A glycine, the one residue with no side chain, lies between two long arginines on a helix of the target, an ANTAR domain-containing protein from Streptomyces. The binder facing this mostly helical site is a nanobody of 120 residues.

Target sequence: MQSPAPRSRFTELSTATVHPGLAEAEHSRLSHVLAARSTLRMAEGALMVLGPMPLDDAARCLVGLSRMLTMHAHVVAEHVLDLVQGKPVPAHVGDALQAVLSQYRT

Starting nanobody: QVQLVESGGGLVQAGGSLRLSCAASGFTISDYLAAWYRQAPGKQRELVAAILNMGLTLYADFVKGRFTISRGNAKNTVYLQMNSLSVEDTAVYYCATGDPDDESFDYDYWGQGTQVTVSS

Modelled complex:
């Protein structure tokens, strides 16, 4: 049976010989990576509705915005989710999102 | 066989315009994210503009509507139209392409760079 293709960061972390404190740090890193993936998927869903845009476009939009805003894609995703929930987002992030969405609305 | 070739740089006075071209060979540039970066002496390379494979465009804050990224699919070329240039736009401009699905943000190919010099 073929193993799932490992994500490089998970594989690198999970092969370490650990002390109890290092095991806790490794678990924390893994939990953060998994939470980031979930956040990305939810933000993709939100963008699919807001554009509207296809799923592939939503995913690529997050990558493109991450490059433009100089922030990790999961942080951009958190801001997208904050925006749709009516929570404050940094002004430059809101402006960038508006510029993206305006390209889809007509 | 895969290449990106930049052209269109040069010397221009402040307030002037230039159009940069990035011609791709060996692959279809419209399948990828394409971007323009710039690097001034002693500074870090910074993203100027990107065009995604589906045509969405993104710009750095400092562009402020002065630059336009576009794609000529028949010529397999990405362009950067630069208007209202100022001395602070002086840099080497690089074209890059990458997998639009790659979360690591590594670019697959870079051009050689074209010098843009804006005189006052």
């Amino acid at each position: 049976m073929q193993s799932p293709a490992p994500r490089s960061r998970f594989t690198e972390l999970s092969t370490a010989t650990v002390h109890p404190g290092l095991a806790e740090a490794e678990h924390s890193r893994l939990s953060h990576v998994l939470a980031a993936r979930s956040t990305l998927r939810m933000a993709e869903g939100a963008l699919m509705v807001l554009g509207p845009m296809p799923l592939d476009d939503a995913a690529r939009c997050l990558v493109g915005l991450s490059r433009m805003l100089t922030m990790h894609a999961h942080v951009v995703a958190e801001h997208v989710l904050d925006l749709v929930q009516g929570k404050p987002v940094p002004a430059h992030v809101g402006d960038a999102l508006q510029a993206v969405l305006s390209q889809y609305r007509t | 066989q895969v290449q990106l070739v930049e052209s269109g740089g040069g010397l221009v006075q402040a307030g002037g315009s230039l159009r940069l071209s990035c011609a791709a060979s060996g692959f279809t540039i419209s399948d990828y994210l394409a971007a323009w970066y710039r690097q001034a002496p002693g500074k870090q390379r910074e993203l100027v503009a990107a065009i995604l494979n589906m045509g969405l465009t993104l710009y750095a804050d400092f562009v402020k509507g002065r630059f336009t990224i576009s794609r000529g699919n028949a010529k397999n070329t990405v362009y950067l139209q630069m208007n209202s240039l100022s001395v602070e736009d002086t840099a080497v401009y690089y074209c890059a392409t990458g997998d639009p699905d790659d979360e690591s943000f590594d670019y697959d190919y870079w051009g050689q760079g074209t010098q843009v010099t804006v005189s006052s």

Every structure and every effect on binding here comes from a computer model's assessment of the interface, and none is measured. Residues are numbered sequentially along each chain, not by an antibody scheme. Each candidate makes one substitution in the working design, the best nanobody so far, and is compared with it.

## Candidate 1: position 105

Changing F to P at position 105, in CDR3, gives a predicted gain. F105 rests against target V63, S66 and R67, whereas proline only grazes R67. Elsewhere, binder L33 comes to lie against that arginine. Since the position itself gives up contact, the benefit may come from proline restricting the loop's backbone to a suitable shape. P105 enters the working design.

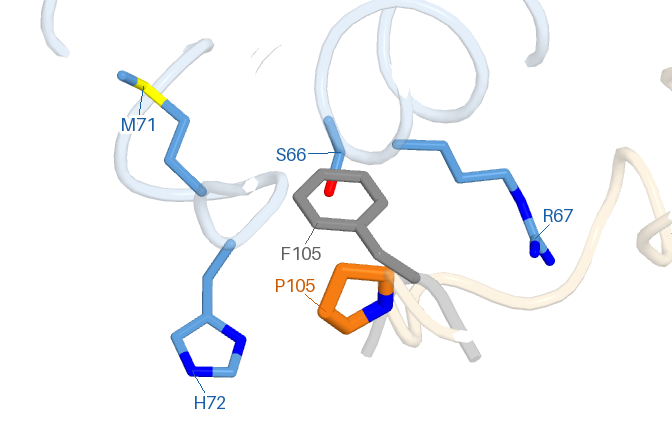
F (gray) to P (orange) at position 105, with the old binder laid onto the new pose and target S66, R67, M71 and H72 in blue. Here and below, any dashes link polar atoms that lie close in one sampled model; the text goes by what most predictions agree on, which may be fewer bonds.

## Candidate 2: position 54

With M to R at position 54, in CDR2, the nanobody is expected to be a much weaker binder. M54 lies against target D57, so a positive charge might seem a natural partner. However, the variant cannot be placed reliably on the target, leaving no new contacts to explain the result. M54 stays.

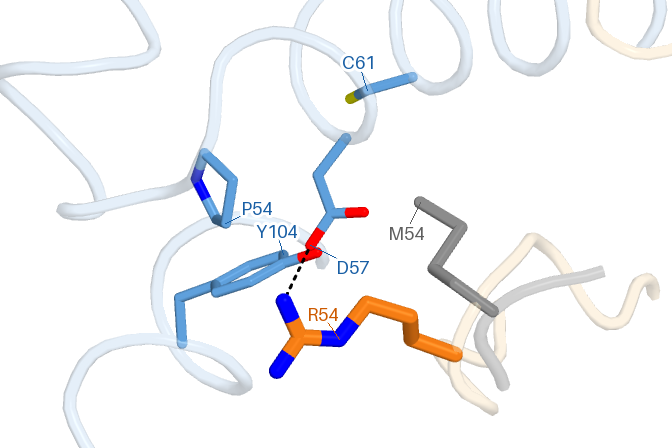
M to R at position 54, with target P54, D57, C61 and Y104.

## Candidate 3: position 102

The substitution D to A at position 102, in CDR3, makes a poorer predicted binder. D102 forms a backbone hydrogen bond with target R67, while the alanine variant's placement is uncertain. Aspartate may help shape the loop or supply negative charge near the arginine, and it is retained.

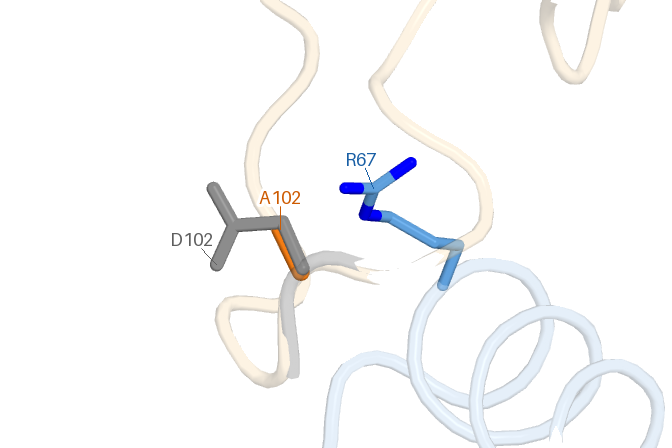
D to A at position 102, with target R67.

## Candidate 4: position 52

Changing L to V at position 52, in CDR2, brings a large predicted loss. L52 only brushes target R60, C61 and G64, yet with valine no dependable complex emerges. Valine is shorter and branches closer to the backbone, so it may fail to fill the space beside the helix. The working design keeps L52.

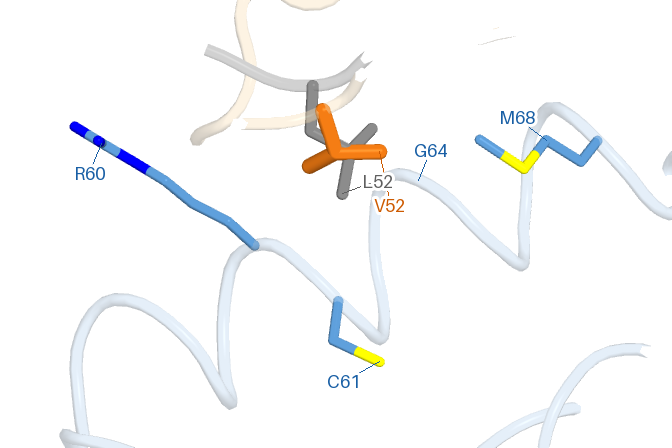
L to V at position 52, with target R60, C61, G64 and M68.

## Candidate 5: position 105

With P to D at position 105, the candidate is expected to be a weaker binder. Both residues make only glancing contact with target R67, so the contacts do not explain the difference. Proline outranks both an aromatic and an acidic residue here, which fits a role in shaping CDR3. P105 remains.

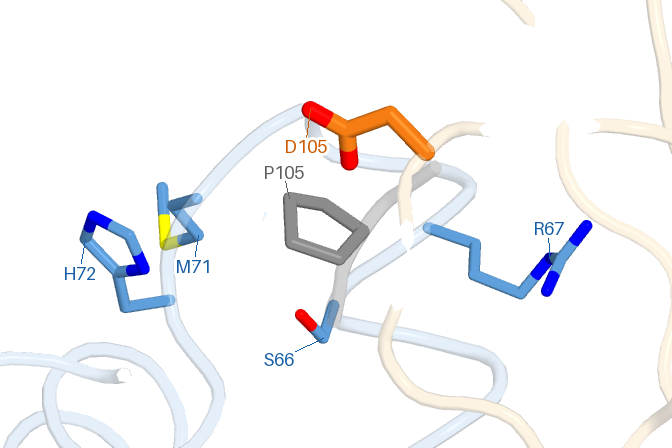
P to D at position 105, with target S66, R67, M71 and H72.

## Candidate 6: position 56

The substitution L to I at position 56, in CDR2, yields a better predicted binder. Both isomers sit against target V100, Q103 and Y104. The differences appear nearby, where binder L52 now meets target C61 and binder L58 meets target V100. Moving the side chain's branch point probably lets the neighboring hydrophobic residues settle more closely. I56 is carried forward.

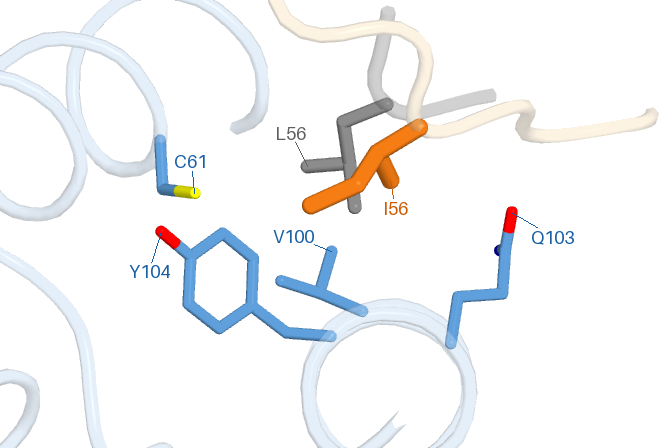
L to I at position 56, with target C61, V100, Q103 and Y104.

## Candidate 7: position 54

Changing M to R at position 54, now with I56 present, gives a predicted loss. Arginine keeps methionine's contact with target D57 and adds a salt bridge to it. That pairing may not repay the cost of taking a charged group out of water, particularly near the positive target R60. M54 is kept.

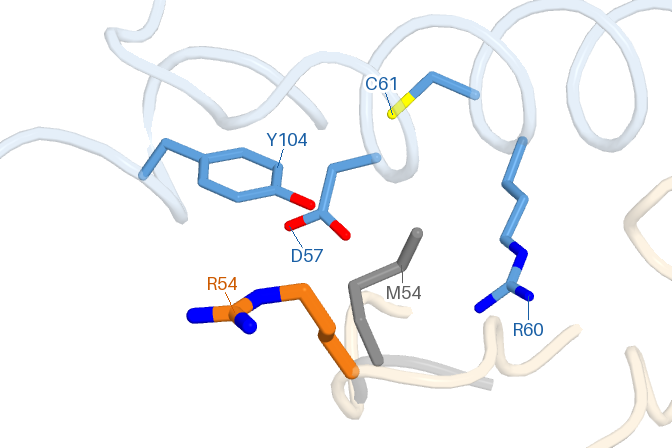
M to R at position 54, with target D57, R60, C61 and Y104.

## Candidate 8: position 53

With N to V at position 53, in CDR2, the nanobody is expected to be a stronger binder. Asparagine and valine both just skim target R60, so the contacts offer no explanation. Valine may steady the backbone between binder L52 and M54, though this is conjecture. V53 joins the working design.

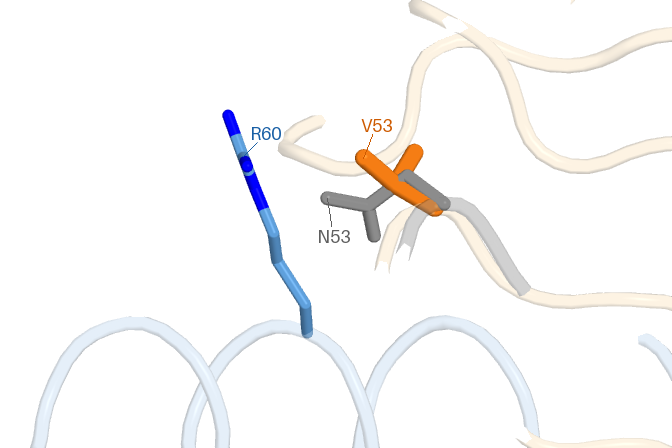
N to V at position 53, with target R60.

## Candidate 9: position 33

Changing L to D at position 33, in CDR1, produces a large predicted gain. Leucine lies against target G64, whereas aspartate forms a salt bridge with target R67. Binder L52 trades its contact with target C61 for one with G64, and binder M54 picks up C61. Binder S104 loses a backbone hydrogen bond to target R67.

The likely advantage is that the arginine gains an oppositely charged partner while another leucine covers the glycine. D33 is carried forward.

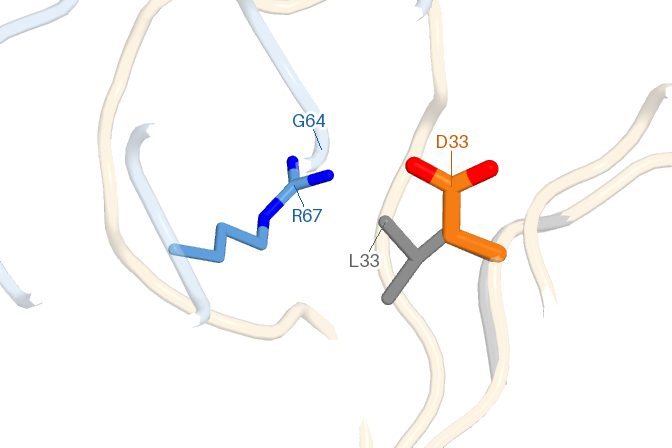
L to D at position 33, with target G64 and R67.

## Candidate 10: position 54

The substitution M to G at position 54 makes a far poorer predicted binder. Methionine now spans target D57, R60 and C61, and glycine holds no lasting contact with the target. Binder L52 regains target C61, but that apparently cannot replace the missing side chain. Glycine may also loosen CDR2. M54 stays.

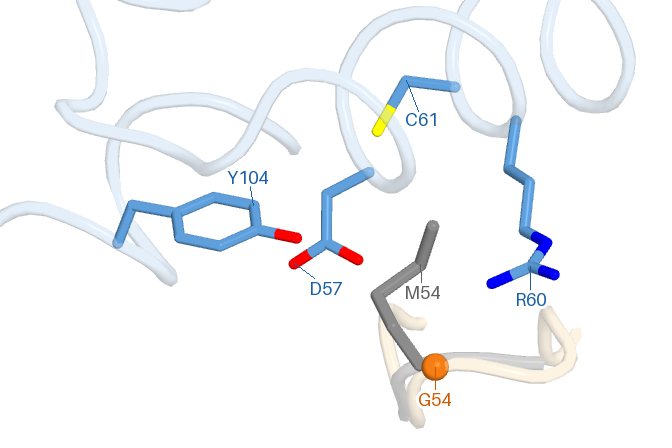
M to G at position 54, with target D57, R60, C61 and Y104.

## Candidate 11: position 58

Changing L to I at position 58, in CDR2, leaves predicted binding about the same. Either side chain nestles against target M68 and V100, and binder S104 recovers its backbone hydrogen bond to target R67 without clear benefit. This hydrophobic patch seems to accept both shapes. The working design retains L58.

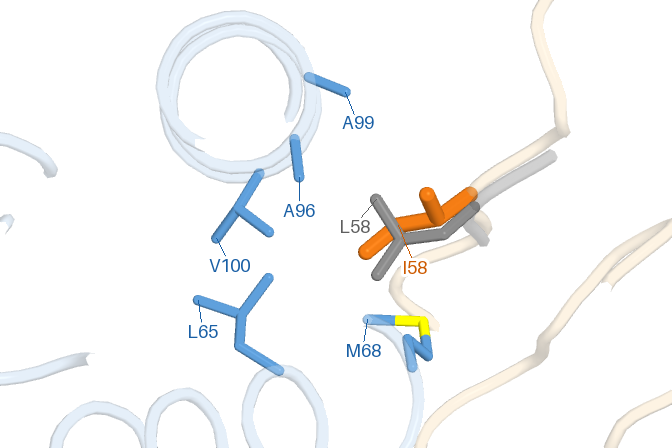
L to I at position 58, with target L65, M68, A96, A99 and V100.

## Candidate 12: position 54

With M to E at position 54, the candidate is expected to be a much weaker binder. Glutamate lies against target R60 and forms a salt bridge with it, but gives up methionine's contacts with target D57 and C61. The nanobody also shifts. Its D33 gains a salt bridge to target R60, its L52 moves from target G64 to R60, and its I56 leaves target V100 and Q103 for D57.

The new charge pairs appear to cost too much hydrophobic packing. Taken with arginine and glycine, this suggests that the position needs a substantial, uncharged side chain. M54 remains.

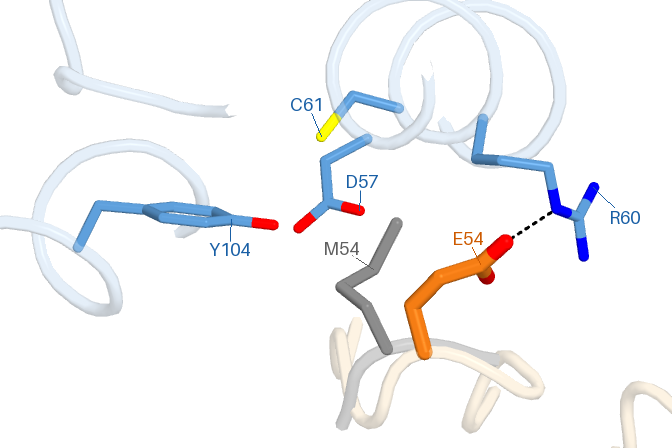
M to E at position 54, with target D57, R60, C61 and Y104.

## Candidate 13: position 52

Changing L to G at position 52 causes a large predicted loss. L52 covers target G64, and without it the nanobody has no well-defined placement. A glycine facing another glycine would plausibly leave a cavity, since neither has a side chain to fill the space. L52 is kept.

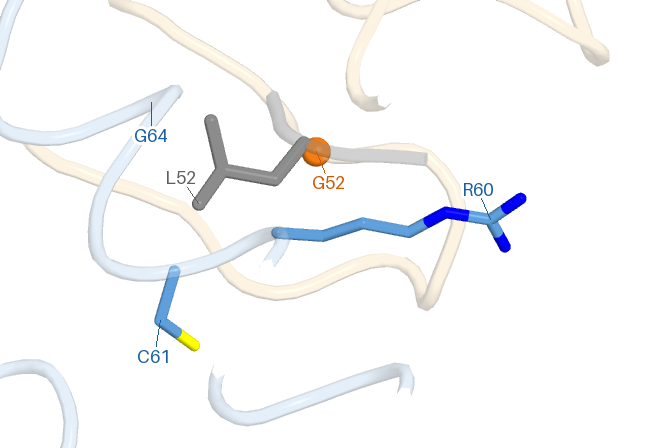
L to G at position 52, with the variant laid onto the earlier design's pose beside target R60, C61 and G64.

## Candidate 14: position 52

The substitution L to I at position 52 gives a poorer predicted binder. Isoleucine still meets target G64 and also reaches M68. Binder M54 gains contact with target Y104, binder T57 adds a hydrogen bond to target Q103, and binder D61 is no longer close to the like-charged target D95. Meanwhile, binder L58 exchanges target V100 for A96.

Much of this looks favorable, so the contacts do not readily account for the loss. Isoleucine's branching may nudge CDR2 into a less snug fit. L52 stays.

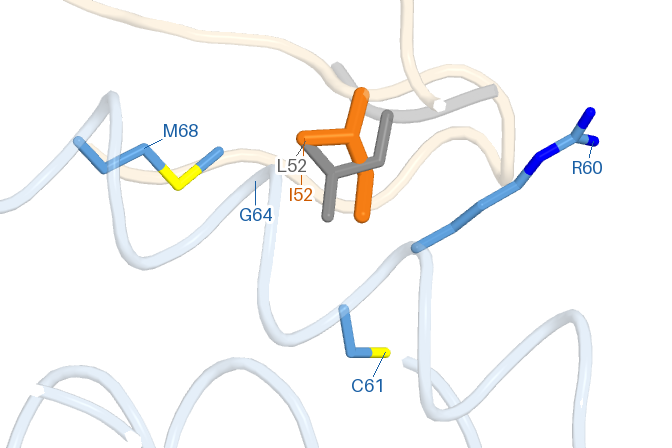
L to I at position 52, with target R60, C61, G64 and M68.

## Candidate 15: position 52

With H replacing leucine, L to H at position 52, the nanobody is expected to be a far weaker binder. Leucine rests on target G64, while the histidine variant yields no trustworthy arrangement. A flat, polar ring probably suits this spot badly. Together with valine, glycine and isoleucine, it points to a need for leucine's particular reach, shape and nonpolar character. L52 is retained.

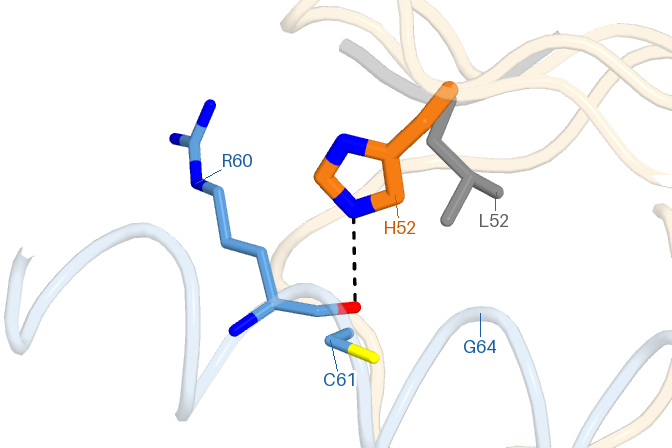
L to H at position 52, with target R60, C61 and G64.

## Candidate 16: position 104

Changing S to N at position 104, in CDR3, leaves predicted binding essentially unchanged. Serine scarcely reaches target R67, whereas asparagine makes a backbone hydrogen bond to it. Other CDR3 residues already bond to this arginine, so a further bond may add little. The working design keeps S104.

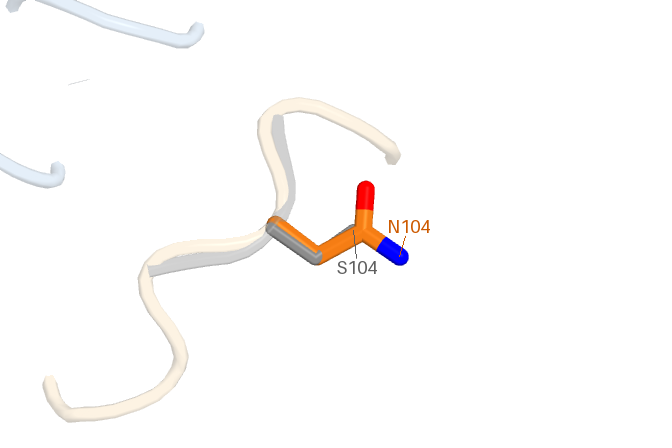
S to N at position 104, with no target residue near enough to be drawn.

## What this target wants

The best design overall is candidate 9, which combines L to D at position 33, N to V at position 53, L to I at position 56 and F to P at position 105. It is expected to be a far stronger binder than the start, and its interface is modelled with confidence.

Final nanobody: QVQLVESGGGLVQAGGSLRLSCAASGFTISDYDAAWYRQAPGKQRELVAAILVMGITLYADFVKGRFTISRGNAKNTVYLQMNSLSVEDTAVYYCATGDPDDESPDYDYWGQGTQVTVSS

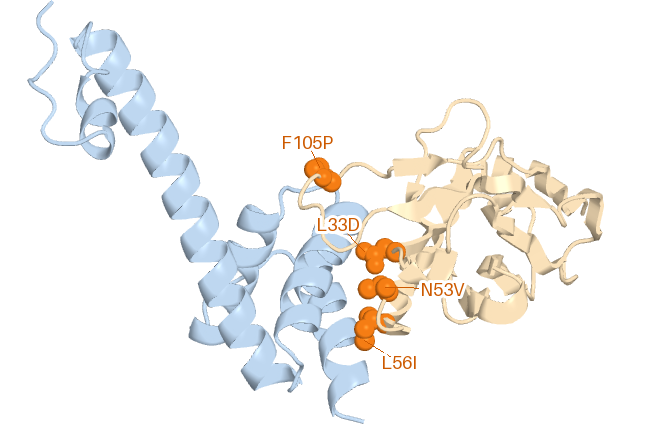
The whole final complex, with the target in pale blue, the binder in pale orange and the side chains that differ from the start as orange spheres.

The predictions favor a hydrophobic center built mainly from CDR2. They call for leucine at binder position 52, over target G64, and methionine at 54, across target D57, R60 and C61. Isoleucine is preferred at 56, against target V100, Q103 and Y104, while either leucine or isoleucine serves at 58, against target M68 and V100. Binder L47 also covers target M68, and binder T57 makes a backbone hydrogen bond to target Q103.

Around this center, the predictions favor acidic partners for the target's arginines. Binder D33 pairs with target R67, binder D101 with target R60, and binder E103 with target R37, although only the first pairing is probed by a substitution. Target R67 is further held by backbone hydrogen bonds with binder D99, D102 and D106 and by contact with binder Y107. Proline at 105 and valine at 53 are preferred despite little direct contact, perhaps because they shape their loops.

The changes to avoid, by these predictions, are shrinking, rebranching or adding polarity to the side chain at 52, charging or removing the one at 54, and replacing the aspartate at 102 with alanine. An added salt bridge is no guarantee of a predicted gain: it is favored at position 33, where the hydrophobic center stays covered, and disfavored at 54, where it replaces part of that center.